Side-chain swaps in a nanobody against a MarR family regulator

A lone tyrosine stands among the alanines, leucines and valines of a largely helical patch on the target, a MarR family transcriptional regulator from Actinomycetes. Every structure here is computed, and every effect on binding is inferred from a predicted interface rather than measured.

Target sequence: MLLTLPGFLDAQLQRDEDLSLFGYLVMAGLSDAPERTLRMSELAVLTQGSLSRLSHAVAKLERNGWVERRPCPGNGRVTIATLTDAGTAKLVAAAPGHVAAVRRLVTDPLGPELFARLGEASRRILDVTAGPGYPAIPRRAEERTDDRTDDRADDRTDNGADNGA

Starting nanobody: QVQLVESGGGVVQPGRSLRLSCAASPVTANYDIMGWYRQAPGKQRELVAYIRRKDDISRYADSVKGRFTISRDNSKNTMYLQMNSLKPEDTAVYYCARIMVGIYLEIYWGQGTQVTVSS

Numbering runs sequentially along each chain and follows no antibody scheme. The target's tyrosine, Y24, forms a hydrogen bond with the backbone of binder G102 in CDR3, the third binding loop. Binder I33, L47 and Y50 gather around target V92, while binder L105 and I107 cover target A95 and V99. Each round alters the baseline, the best design so far.

Round 1. I99K + G102L makes a poorer predicted binder. In the baseline, binder I99 only grazes target V92, and binder G102 bonds to target Y24. The variant cannot be placed reliably; a charge near a nonpolar surface and the loss of a flexible glycine are both plausible costs.

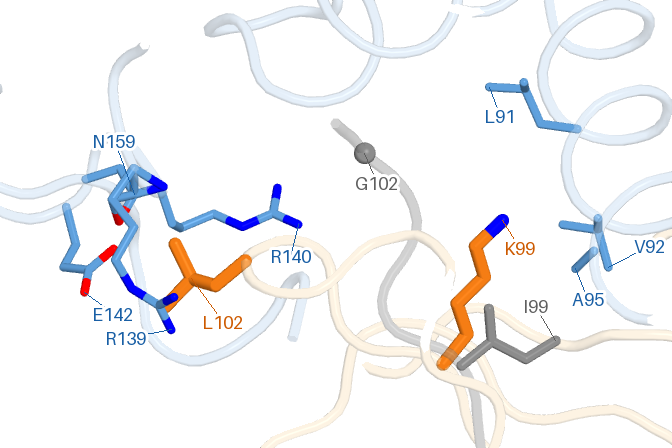
I99K + G102L is overlaid on the baseline pose near target L91, V92 and A95, with old side chains gray, new ones orange and target residues blue. These views use one predicted model apiece and draw its polar contacts as dashes; the text follows the consensus of the predictions, so the two can differ.

Round 2. With D32A + Y104L, the nanobody is a poorer predicted binder. Neither its D32, in CDR1, nor its Y104, in CDR3, touches the target consistently, so the contacts do not explain why its position becomes uncertain.

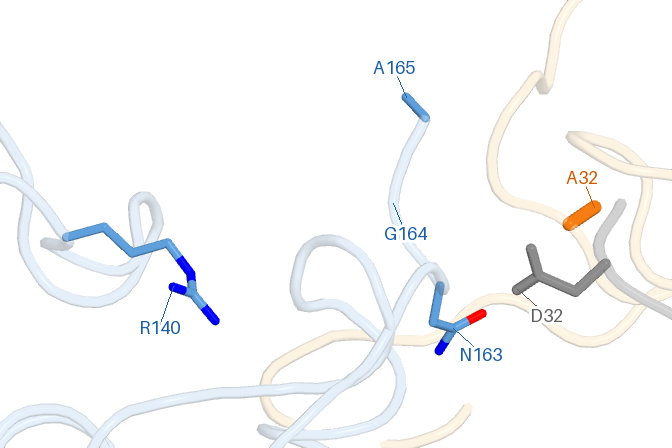
D32A is shown with target R140, N163, G164 and A165.

Round 3. Y50R + V101Y yields a poorer predicted binder, with no dependable pose. Binder Y50, in CDR2, lies against target T88, A89 and V92 and hydrogen-bonds to the A89 backbone, while binder V101 meets target L91. Arginine probably replaces the broad ring badly, though either swap could be responsible.

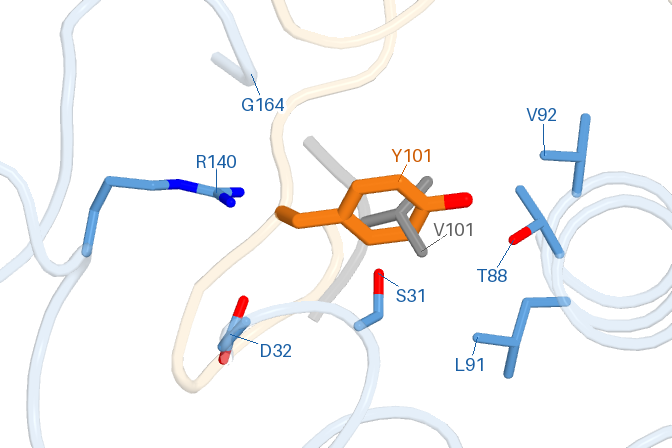
V101Y is overlaid on the baseline pose near target S31, T88 and L91.

Round 4. The Y31W + D32L variant is a poorer predicted binder. Both swaps make CDR1 more hydrophobic at positions without a lasting target contact. No clear binding arrangement emerges, and no direct contact accounts for that.

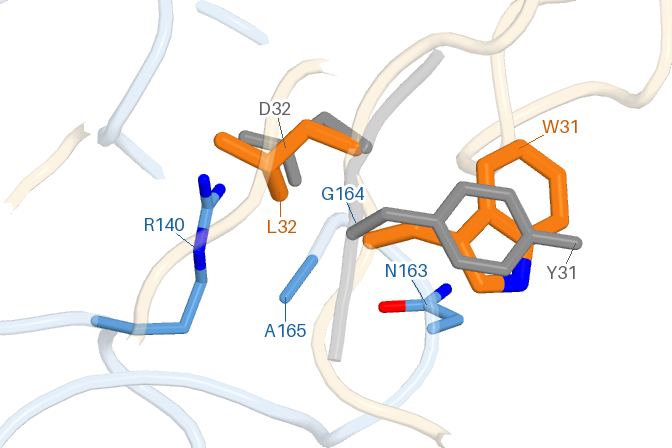
Y31W + D32L is overlaid on the baseline pose near target R140 and N163.

Round 5. R53F + I103P gives a poorer predicted binder whose placement is unresolved. Binder R53 has no regular partner, but binder I103 touches target A28, G29 and L46, and its backbone bonds to target D32. Proline lacks an amide hydrogen and restricts the backbone, which may disrupt this arrangement.

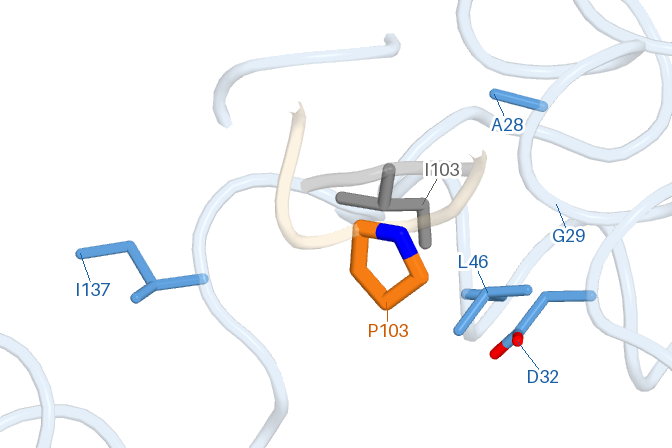
I103P is shown with target A28, G29, D32 and L46.

Round 6. After V101W + L105F, the design is a poorer predicted binder. The original side chains rest on target L91 and on target A95, H98 and V99, respectively. Two large rings may be hard to fit at once, but the modelled complex is too uncertain to show where they go.

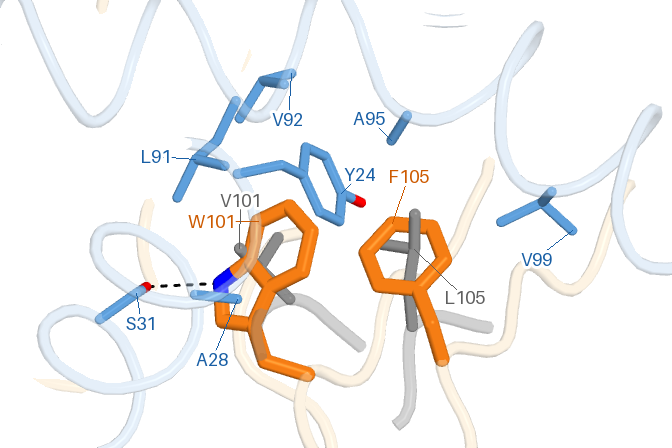
V101W + L105F is shown with target Y24, L91, A95 and V99.

Round 7. Y50S + Y104F produces a poorer predicted binder with no settled pose. Serine is too short to cover target T88, A89 and V92 as binder Y50 does. Because binder Y104 has no stable contact to lose, the missing ring at position 50 is the likelier cause.

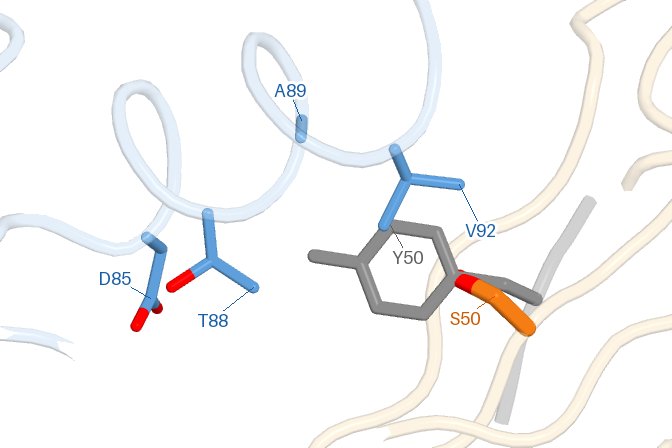
Y50S is shown with target D85, T88, A89 and V92.

Round 8. K54Y + G102V leaves the nanobody a poorer predicted binder, and its position on the target is unclear. Binder K54 has no consistent partner in the baseline. Branched valine may prevent the loop shape that lets binder G102 bond to target Y24.

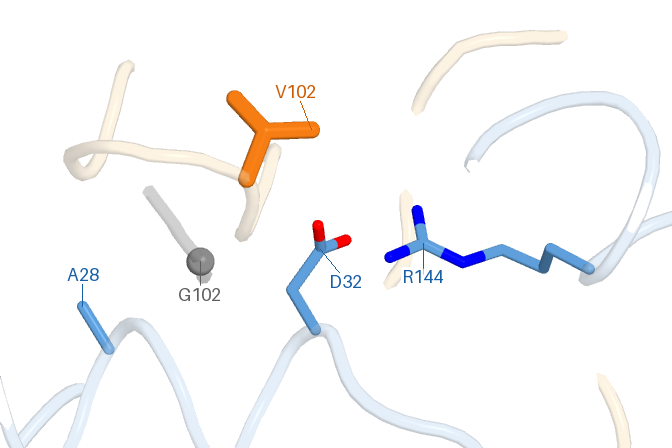
G102V is shown with target A28, D32 and R144.

Round 9. The N30W + D32T design is a poorer predicted binder. Neither original CDR1 residue holds on to the target, and the variant docks unconvincingly. The contacts offer no reason.

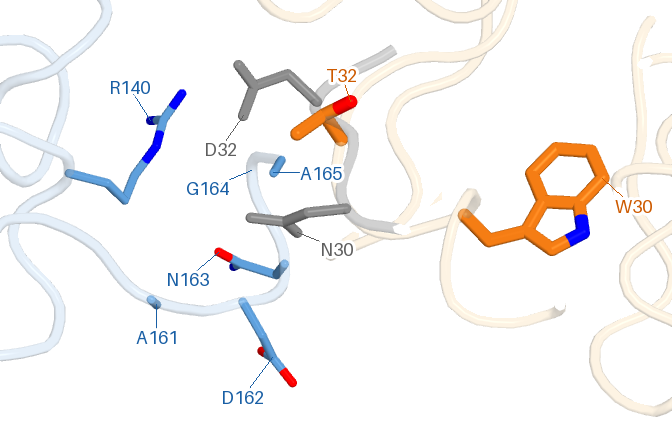
N30W + D32T is overlaid on the baseline pose near target R140, D162 and N163.

Round 10. D32W + I107D results in a poorer predicted binder, without a trustworthy pose. Binder D32 has no steady partner, whereas binder I107 lies on target A95, P96 and V99. Aspartate there would probably give up water without finding a compensating charge.

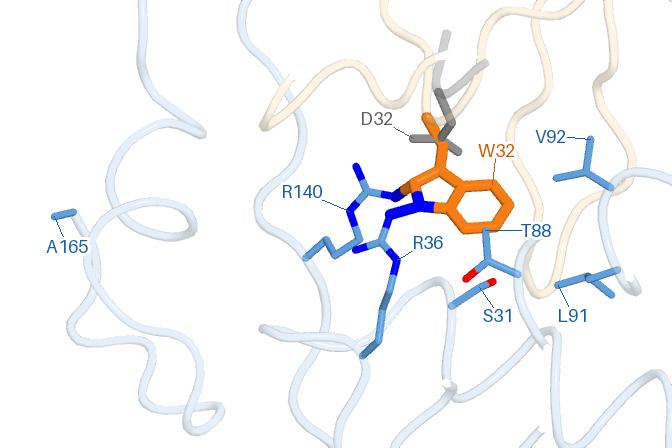
D32W is shown with target S31, R36, T88 and L91.

Round 11. D32N + I33V makes a far better predicted binder and becomes the baseline. Locally, little changes: binder N32 has no persistent contact, and the smaller V33 still touches target V92. Elsewhere, binder R59 exchanges its contact with target A89 for a salt bridge to target D85, and binder E106 pairs with target R103. The swaps may let the nanobody seat more comfortably, but neither is tested alone. Earlier variants also remove the charge at binder position 32, so that alone does not ensure a gain.

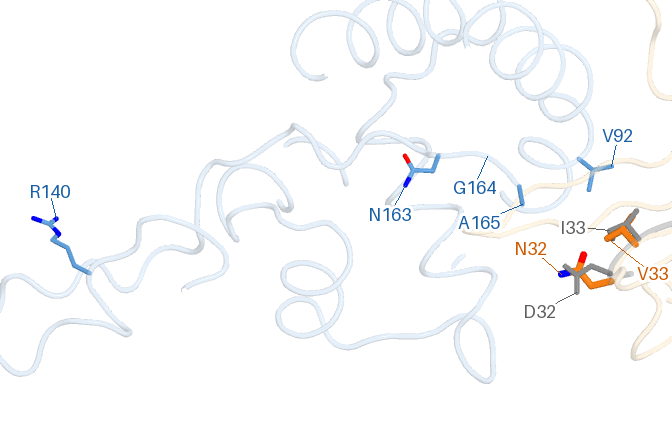
D32N + I33V is shown with target V92, R140 and N163.

Round 12. With G102R + I103R, the design is a far poorer predicted binder. In the baseline, this stretch of backbone bonds to target Y24 and D32, and the isoleucine sits on target A28 and G29. Two long, charged side chains probably suit such a close approach badly, and the variant has no well-defined pose.

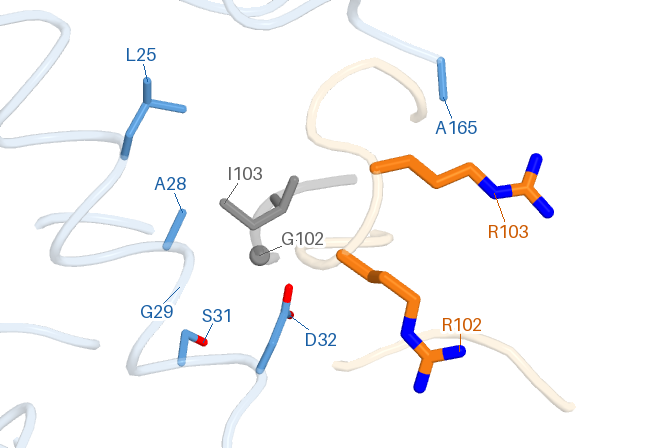
G102R + I103R is overlaid on the baseline pose near target A28, G29 and D32.

Round 13. Y50K + R52S gives a far poorer predicted binder that cannot be positioned with confidence. It removes both the ring on target T88, A89 and V92 and the salt bridge from binder R52 to target D85. Any relief from repulsion between binder R52 and target R36 is apparently insufficient.

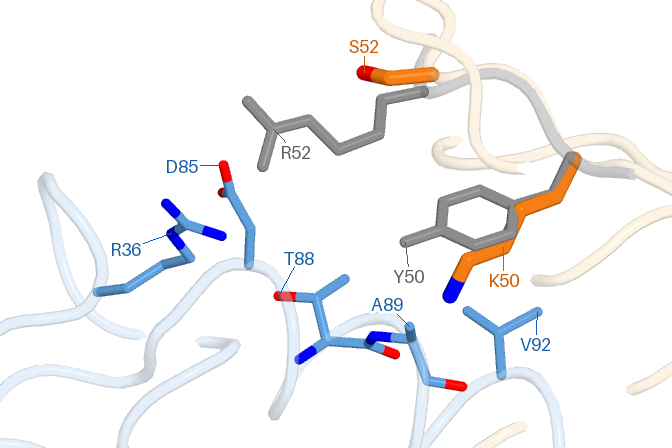
Y50K + R52S is overlaid on the baseline pose near target R36, D85 and V92.

Round 14. The L105F + I107T variant is a far poorer predicted binder. Binder L105 and I107 together cover target A95, P96, H98 and V99, and the I107 backbone bonds to target R103. Enlarging one side chain while making the other smaller and polar may spoil that fit, although the new contacts are unresolved.

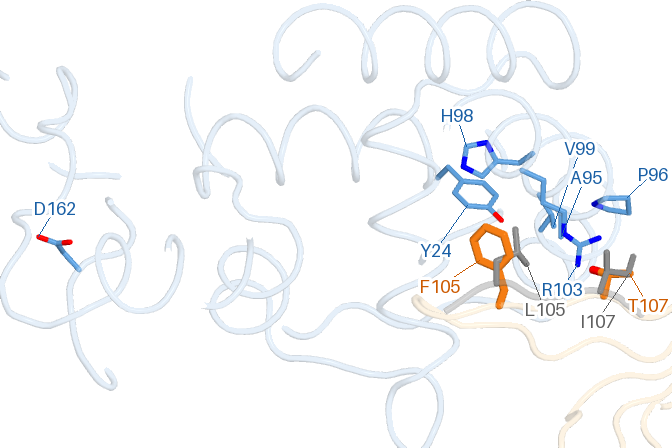
L105F + I107T is shown with target A95, P96, H98, V99 and R103.

Round 15. I103G + L105G yields a far poorer predicted binder. Binder G103 loses the contacts with target A28, G29 and D32, and binder G105 only brushes target V99. The nanobody moves, and the salt bridges from its R52 to target D85 and its E106 to target R103 disappear. Lost packing and a looser loop are both likely contributors.

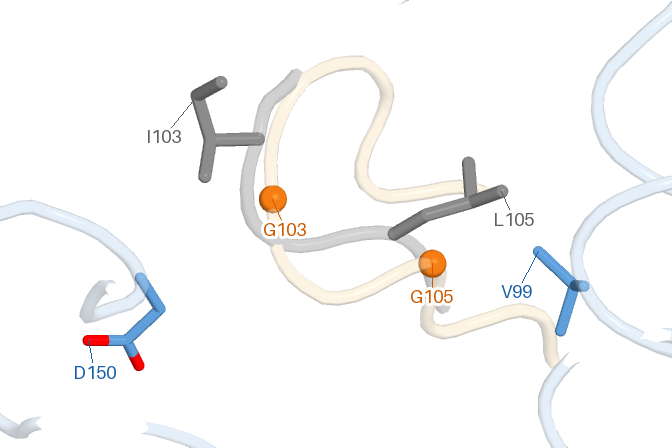
I103G + L105G is shown near target V99 and D150, with the baseline overlaid on the new pose.

Round 16. After R59S + G102A, the nanobody is a far poorer predicted binder. Its S59 cannot form the salt bridge to target D85 and scarcely reaches target A89. Binder A102 keeps the backbone bond to target Y24, but neighbouring binder I103 loses its bond to target D32. Even a methyl group may disturb this loop, though the lost bridge could matter as much.

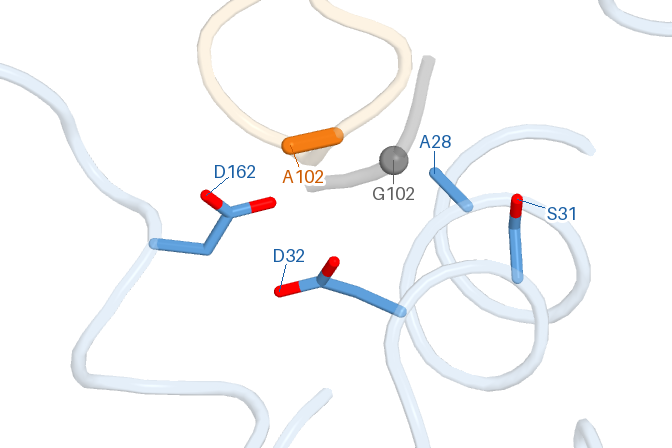
G102A is shown with target A28, S31 and D32.

Round 17. V101F + Y104F produces a better predicted binder and is carried forward. Where valine meets only target L91, binder F101 spans target A28, S31, T88 and L91. Binder position 104 trades contact with target A165 for a backbone bond to target Y24. The nanobody settles differently, gaining hydrogen bonds from its N32 and K54 to target D32 and from its R52 to target T88. Its framework Y37 releases target V92 and P96, and its L47 leaves target A93. The wider reach of F101 plausibly helps. Tyrosine and tryptophan at that position came with different companion swaps, so those rounds do not establish which ring fits best.

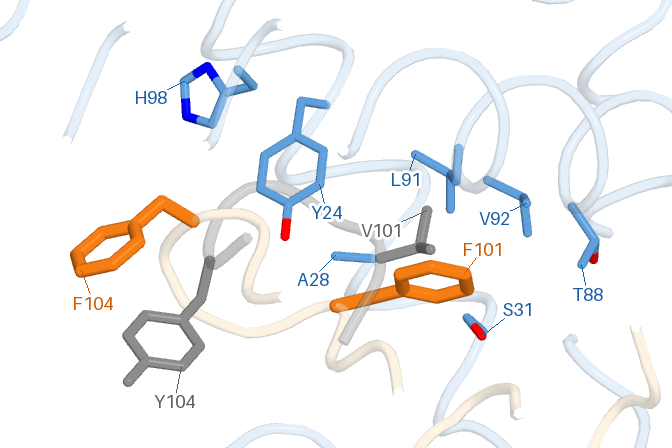
V101F + Y104F is shown near target Y24, A28, S31 and L91, with the baseline overlaid on the new pose.

Round 18. M100R + L105P gives a better predicted binder, and both swaps are kept. Binder M100 only skims target Y24, whereas R100 forms a salt bridge with target D32. Binder L105, by now against target Y24, A94, A95 and H98, gives way to a proline on target V99 and V102. Binder F104 loses its bond to target Y24 but reaches target F115, while binder R52 and F101 add packing on target T88 and V92, respectively. Charge pairing and a stiffer loop may both contribute.

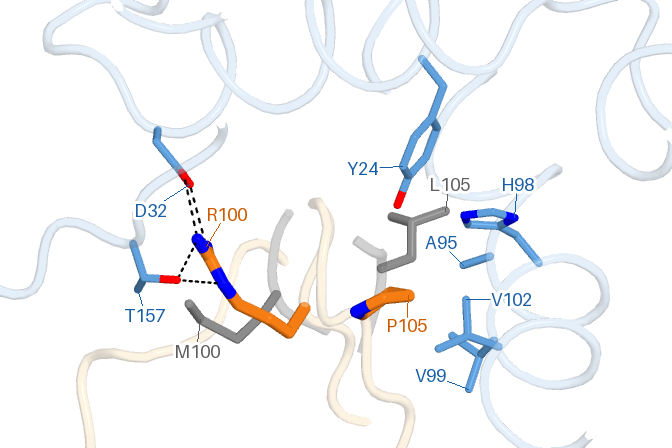
M100R + L105P is shown with target Y24, D32, V99 and V102.

The best design carries D32N + I33V + M100R + V101F + Y104F + L105P. It is a far better predicted binder than the start, with a confidently modelled interface.

Its sequence: QVQLVESGGGVVQPGRSLRLSCAASPVTANYNVMGWYRQAPGKQRELVAYIRRKDDISRYADSVKGRFTISRDNSKNTMYLQMNSLKPEDTAVYYCARIRFGIFPEIYWGQGTQVTVSS

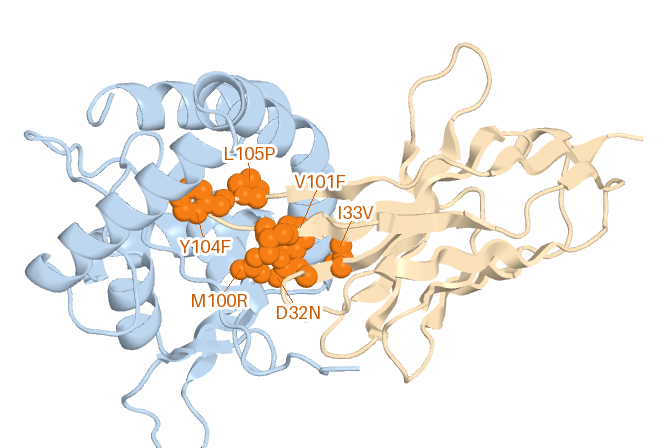
The whole complex shows the target in pale blue and the binder in pale orange, with side chains that differ from the start as orange spheres.

The predictions favor a nonpolar core around target V92, built from aliphatic binder V33 and L47 and aromatic Y50 and F101. Binder F104, P105 and I107 extend this hydrophobic cover to target F115, V102 and V99, while glycine at binder position 102 offers its backbone to target Y24.

Around that core, they favor complementary polar groups: binder N32, K54 and R100 at target D32, binder R52 and R59 at target D85, and binder D55 opposite target R36.

Because all swaps come in pairs, advice about single positions remains an inference. The predictions argue against replacing binder Y50 with a small or charged residue, adding a side chain at G102, making I107 polar, exchanging I103 for proline, glycine or arginine, or removing the arginines that face target D85.